The target is a MerR family transcriptional regulator from Rhodoblastus, possibly a single domain of it.

Target sequence: MQSRTFILQARIEAEELEQWCAEGWLLPCATESGREFSDIDLARAHFIRDLLALGVNREGVPIVLDLVDQIHGLRRMTRDLMEAVKALQEERDAK

Starting nanobody, numbered sequentially along the chain: EVQLVESGGGLVQPGGSLRLSCVGSGRFFRLATVGWYRQAPGQEPEFLARIALNGTAEYADSVKGRFTISRDLAKSTVYLQMDYLKPEDTAVYYCNAISYFELRVAWGQGTQVTVSS

Predicted starting complex, target first:
């Protein structure tokens, strides 16, 4: 979705959108028609709002985001490894 | 595996009240921000209310003072109390849950609210 729609759905101001992108808190895709935001970007924006509402300061927000992003990465690697183990077991059983 | 189920809709007279429920499950729902939206035929969806993780509520101006959002974590349920209903409130009401920790956005199927005499 484009920036204008994203601002409305994330319930943030245009100024906040620019600040959060500049800080690296939001990482939209650049396209020929401008920045594009996904449903994952929307979830991230709401999460940032929740962190600020809980009293996490400006220095803490990127730390929490990085930790959660690492959790997402580890979940992907675990899933990929489990699928690889299953495939090897199926090859062994087929022999 | 997580589904949102809305309930509590129905037919009510002008000035009446209804309480909508949005039931979710698991860590996704407990860690989600939950909102209520409505859509009348031929119109765009309208934001009504949202409850953040810290329990802070946000309301659209059109319903402020008449609608109240609340959360019961023990029952895994978010409520929308609707008071002083008007014919203009007639719509399908949806709840939505968003969690970045779980990388999920979920919507319910909707519940019909009809306000008429």
């Amino acid at each position: 979705m484009q920036s204008r729609t994203f601002i409305l759905q994330a319930r943030i101001e245009a100024e906040e959108l620019e600040q959060w992108c500049a800080e690296g808190w939001l990482l939209p895709c650049a396209t020929e028609s401008g920045r594009e935001f996904s449903d994952i970007d929307l979830a991230r924006a709401h999460f940032i709002r929740d962190l600020l509402a809980l009293g996490v300061n400006r220095e803490g927000v990127p730390i929490v985001l990085d930790l959660v992003d690492q959790i997402h990465g580890l979940r992907r690697m675990t899933r990929d490894l489990m699928e690889a183990v299953k495939a090897l077991q199926e090859e062994r059983d087929a022999k | 595996e997580v589904q949102l189920v809305e309930s509590g809709g129905g037919l009510v007279q002008p000035g009446g009240s209804l309480r909508l429920s949005c039931v979710g499950s698991g860590r996704f729902f407990r860690l989600a921000t939950v909102g209520w939206y409505r859509q009348a035929p031929g119109q765009e969806p309208e934001f009504l209310a949202r409850i953040a993780l810290n329990g802070t509520a946000e309301y659209a101006d059109s319903v402020k003072g008449r609608f109240t959002i609340s959360r019961d974590l023990a029952k895994s349920t978010v409520y929308l109390q609707m008071d002083y209903l008007k014919p203009e409130d007639t719509a399908v009401y949806y709840c939505n849950a968003i969690s970045y920790f779980e990388l999920r956005v979920a919507w319910g199927q909707g519940t019909q609210v009809t306000v008429s005499s």

All structures and binding outcomes here were predicted by computation, and none was measured in a laboratory.

The first mutant, T33K+R50K, changed two binder residues that lay against the target's H46, with R50 also near the like-charged target R49. It ranked lower than the starting design, which remained the incumbent. No reliable pose emerged. Lysine may have crowded position 33 or been a poor substitute for arginine at 50, but the effects could not be separated.

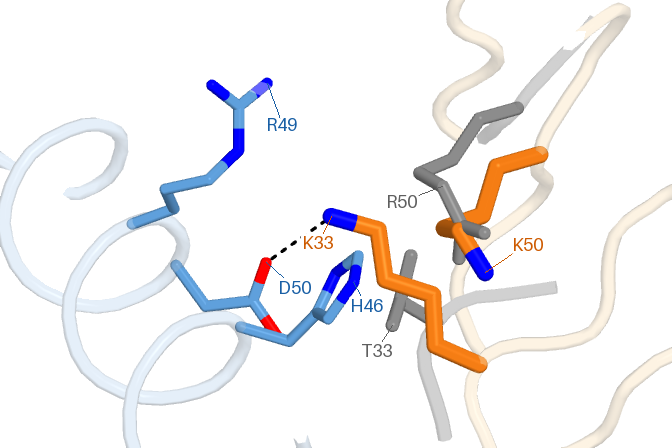
T33K+R50K beside target H46, R49 and D50, with old side chains in gray, new ones in orange and target residues in blue. In every panel, a dashed line is a polar contact in that particular model; only those that persist from model to model count as bonds in the text.

E58D shortened a CDR2 glutamate that formed salt bridges with the target's R11 and R49. The mutant ranked lower, and its placement was uncertain. Aspartate keeps the charge but is one carbon shorter, so it probably could not reach both arginines.

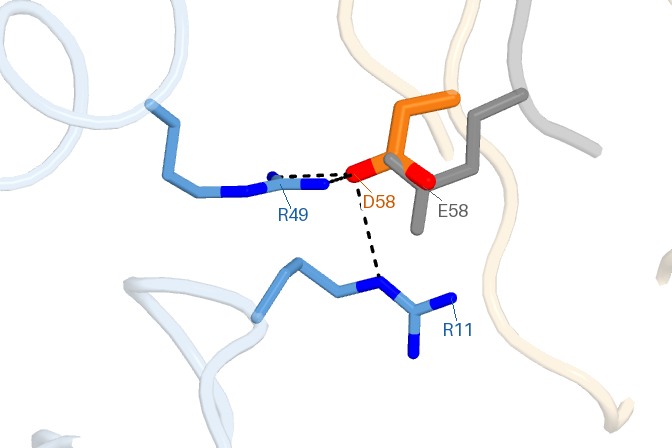
E58D with target R11 and R49.

In N54M+Y100Q+E102G, the binder's N54 had hydrogen-bonded to the backbone of target A53, and E102 had grazed target R75. Y100, in CDR3, had nestled among target A43, R44, F47, V68 and H72, hydrogen-bonding to R44, D69 and, through its backbone, H72. This mutant ranked far lower and could not be placed reliably. Losing the well-connected tyrosine was the likeliest cause, though the other mutations may have contributed.

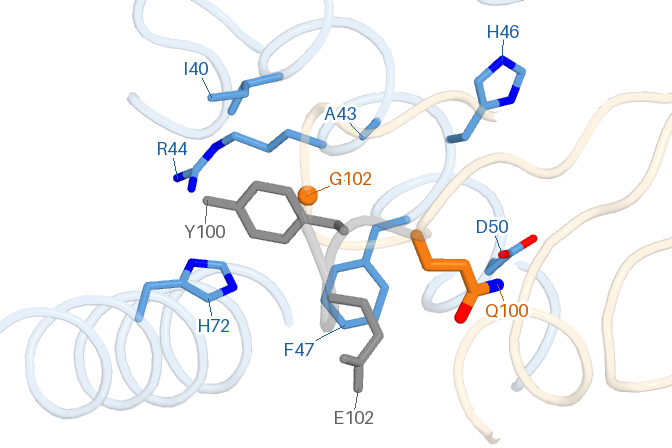
Y100Q and E102G laid onto the earlier design's pose, with target residues including A43, R44, F47 and H72.

T33I put a larger hydrophobic side chain where the CDR1 threonine touched target H46. It ranked lower, without a dependable pose. Both residues are beta-branched, which suggested that the extra bulk or the missing hydroxyl was the problem.

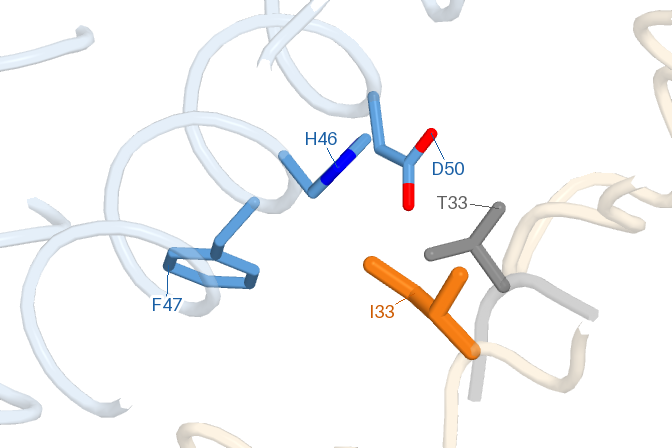
T33I with target H46, F47 and D50.

L103Y replaced a CDR3 leucine resting on the target's I40 and H72. The ranking was about level, and the incumbent stayed. Tyrosine kept both contacts and binder Y100 gained one with I40, while binder T33 and L53 lost touch with target H46 and D50, respectively. The site appeared to accept a ring without rewarding it.

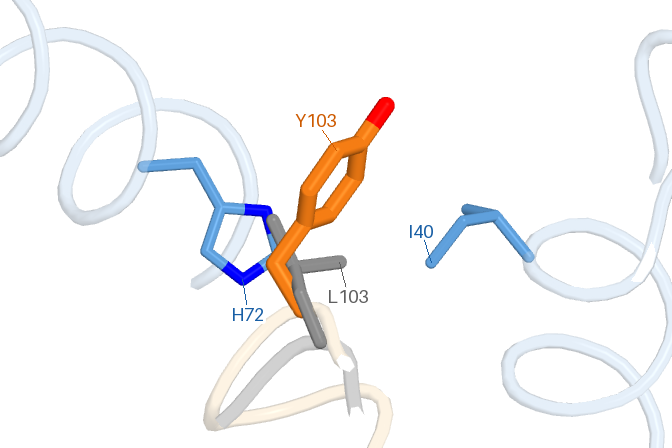
L103Y with target I40 and H72.

R50K+Y100S+E102D altered the binder's arginine against target H46, its tyrosine between target R44 and H72, and its glutamate near target R75. The combination ranked far lower. With no trustworthy pose, the cause could only be inferred, but serine is much too small to fill the tyrosine's place.

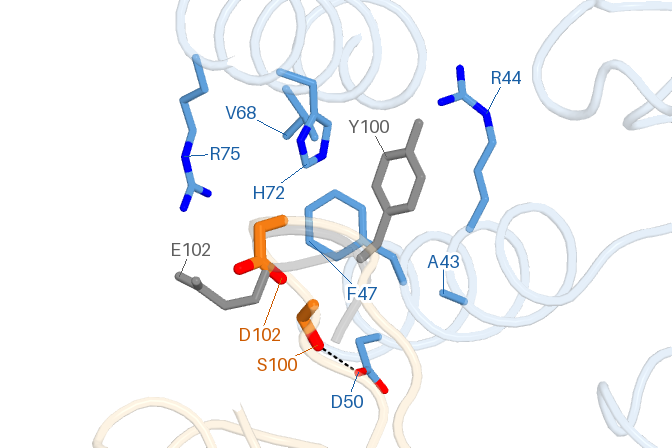
Y100S and E102D with target residues including R44, F47, H72 and R75.

R104I exchanged a CDR3 arginine that had no consistent contact with the target. This mutant ranked higher and became the incumbent. Isoleucine made no lasting contact either, so the contacts at this position did not explain the gain. An indirect effect of loop shape or reduced positive charge was possible.

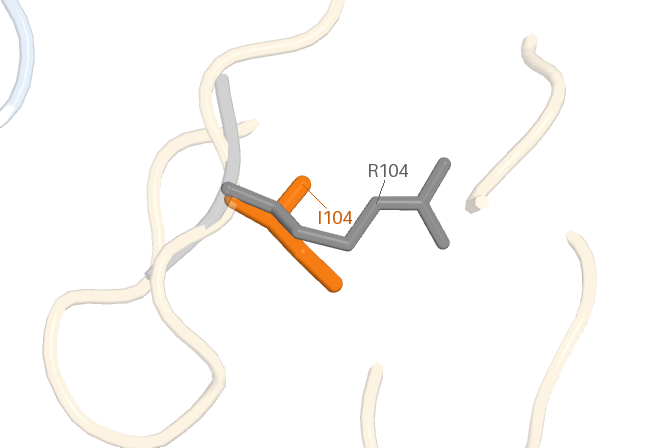
R104I, with no target residue close enough to be drawn.

On that background, L103I moved the branch point of the leucine lying on target I40 and H72. It ranked lower. Isoleucine held H72 but lost I40, while the binder's framework residues Y37 and E44 picked up target Q9 and L8, respectively. Branching nearer the backbone may have cost the I40 contact and shifted the nanobody.

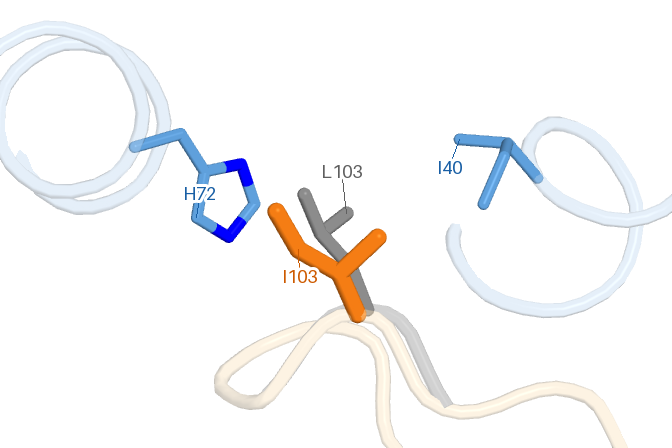
L103I with target I40 and H72.

V105K placed a positive charge where the CDR3 valine leaned against the target's D39. The mutant ranked far lower and had no convincing pose. Although lysine could in principle pair with aspartate, this spot seemed to need compact nonpolar packing.

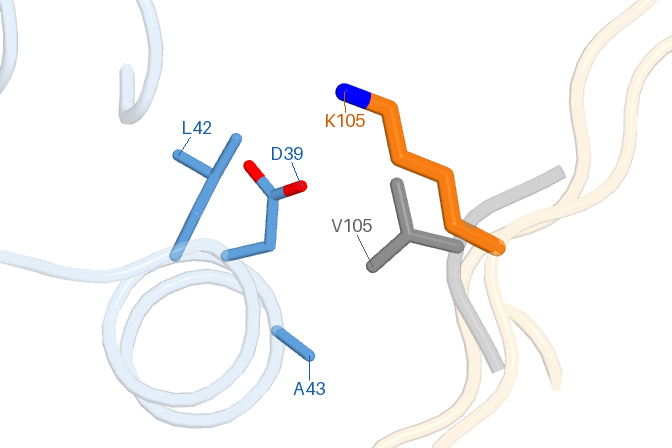
V105K with target D39, L42 and A43.

L103P put proline in place of the leucine touching target I40 and H72. It ranked about the same and was not carried forward. Proline retained both contacts, and binder F101 reached target F47. Binder R50 lost the hydrogen bond to target H46 and salt bridge to D50 that it made in the incumbent, but also moved away from the repelling R49. These changes may have offset one another.

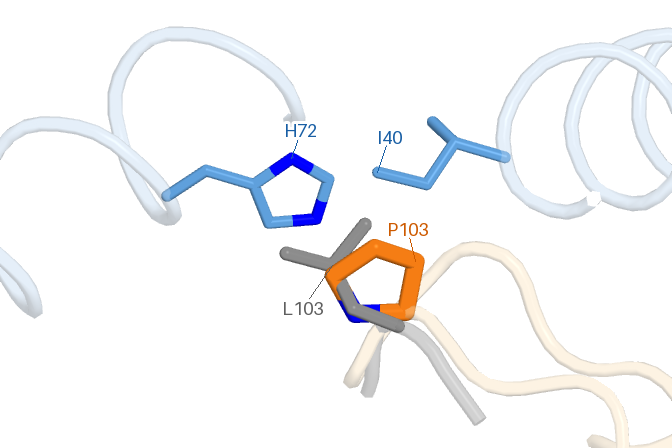
L103P with target I40 and H72.

F101S+E102D+L103R rewrote three consecutive CDR3 residues. F101 had lain against target V68, I71 and R75, with backbone hydrogen bonds to H72 and R75. E102 had a salt bridge to R75 in the incumbent, and L103 covered I40 and H72. The result ranked far lower, with no reliable placement. Making two hydrophobic contact residues polar probably undermined the loop's hold, though no mutation was isolated.

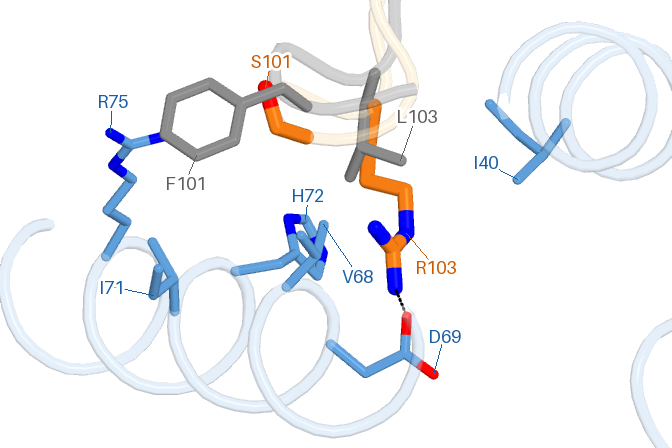
F101S and L103R with target residues including I40, V68, I71, H72 and R75.

In T33S+I98P+F101W, binder T33 had touched target H46, I98 had met A43 and H46, and F101 had covered V68, I71 and R75. Ranking higher, this mutant took over as the incumbent. Serine only brushed H46 and D50, while proline kept both of isoleucine's contacts. Tryptophan lay against target F47 and V68 and preserved the backbone bonds to H72 and R75. Binder V105 gained target L42, although R50 lost its bonds to H46 and D50, and E102 its salt bridge. A broader ring and a stiffer loop may have helped, but the credit belonged to the set.

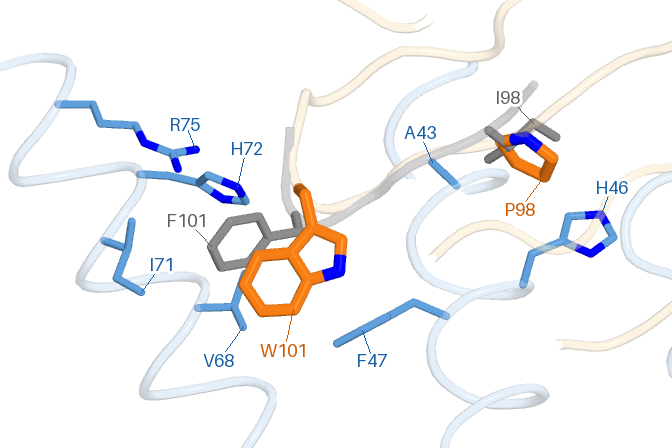
F101W and I98P with target residues including A43, H46, F47, V68 and H72.

S99Y enlarged a CDR3 serine that only skimmed target A43. It ranked far lower. The tyrosine found no stable partner on the target, and binder V105 lost its contact with L42. The bulky ring may have distorted the loop next to Y100.

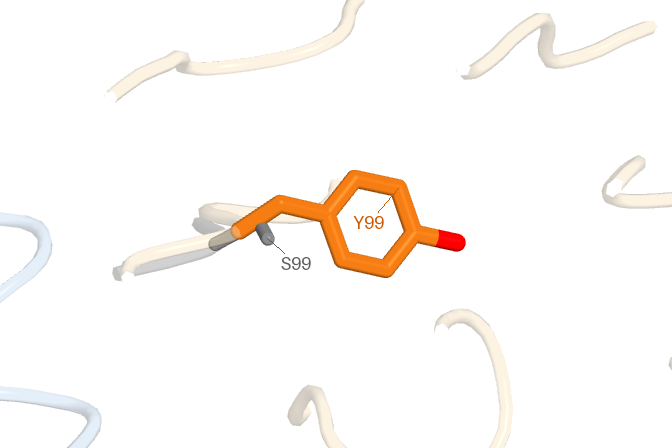
S99Y, with no target residue near enough to be drawn.

E58Y+W101L removed the binder's glutamate bridging target R11 and R49, along with its tryptophan against target F47 and V68. The pair ranked far lower and yielded no credible pose. Since even aspartate had fared poorly at 58, losing the charge was a plausible cause, perhaps compounded by the smaller side chain at 101.

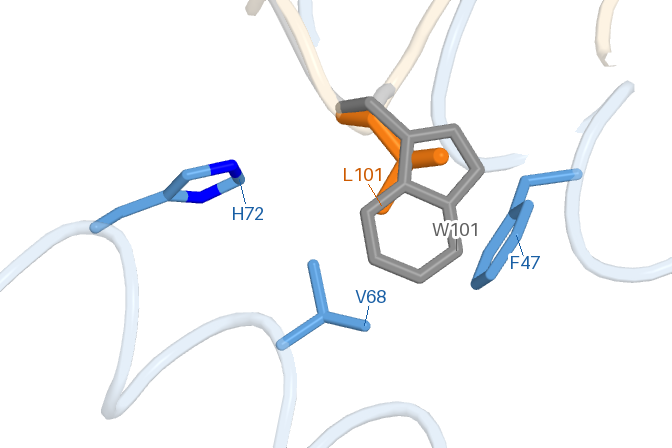
W101L with target F47, V68 and H72.

A52M+V105I enlarged a CDR2 alanine that had just reached target D50, and the valine against target D39 and L42. This mutant ranked higher and replaced the incumbent. Methionine extended across target R49 and D50, isoleucine kept D39 and L42, and binder L53 gained a backbone hydrogen bond to D50. Fuller packing probably helped, though neither mutation was tested alone.

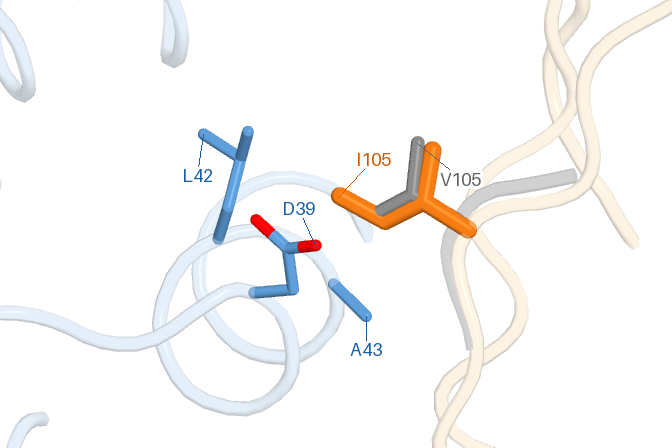
V105I with target D39, L42 and A43.

S33K+Y100L changed the binder's serine at the edge of target H46 and D50, and the tyrosine that contacted target A43, R44, F47, V68, D69 and H72. It ranked far lower, and its position on the target was unresolved. Leucine offers neither tyrosine's flat ring nor its hydroxyl, and lysine may again have been too large at 33.

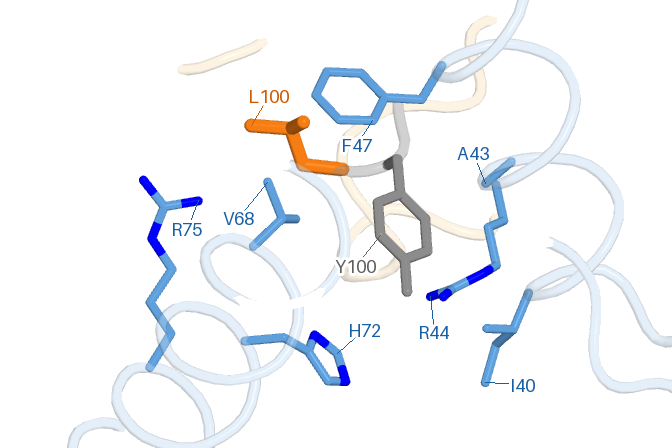
Y100L with target residues including A43, R44, F47, V68 and H72.

The best design carried T33S+A52M+I98P+F101W+R104I+V105I. It ranked far higher than the start, and its interface was predicted with confidence.

Final sequence: EVQLVESGGGLVQPGGSLRLSCVGSGRFFRLASVGWYRQAPGQEPEFLARIMLNGTAEYADSVKGRFTISRDLAKSTVYLQMDYLKPEDTAVYYCNAPSYWELIIAWGQGTQVTVSS

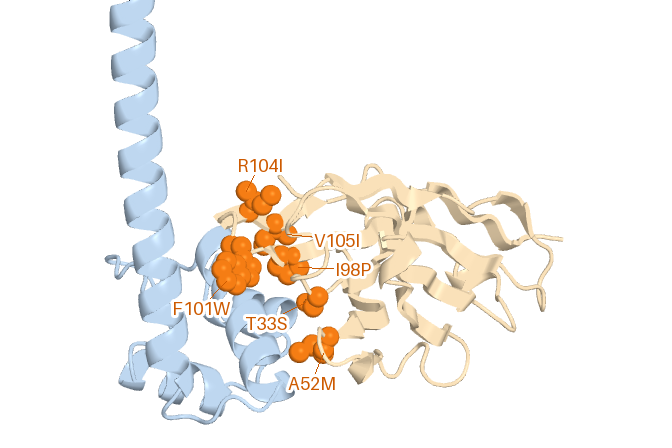
The whole final complex, with the target in pale blue, the binder in pale orange and side chains that differ from the start as orange spheres.

The predictions favored a binder that lays an aromatic, largely nonpolar CDR3 across the target's helices. Y100 was central, packing among target A43, R44, F47, V68 and H72 and hydrogen-bonding to R44 and D69. Every mutant lacking it ranked far lower, although each also carried other mutations. Around it, the favored binder residues were an aromatic at 101 against target V68, proline or isoleucine at 98 against A43 and H46, and valine or isoleucine at 105 against D39 and L42. Leucine, tyrosine and proline all served at 103, each touching both target I40 and H72.

In CDR2, the predictions favored a full-length glutamate at 58 between target R11 and R49. The best design also had M52 and L53 over target D50, R50 against H46, and N54 bonded to the backbone of A53. Isoleucine was preferred to arginine at binder position 104, for reasons that remained unclear. The changes to avoid were bulk at 33 or 99, a shorter acid at 58, isoleucine at 103, lysine at 105 and, on the evidence of combined mutations, loss of the aromatic ring at 100 or 101.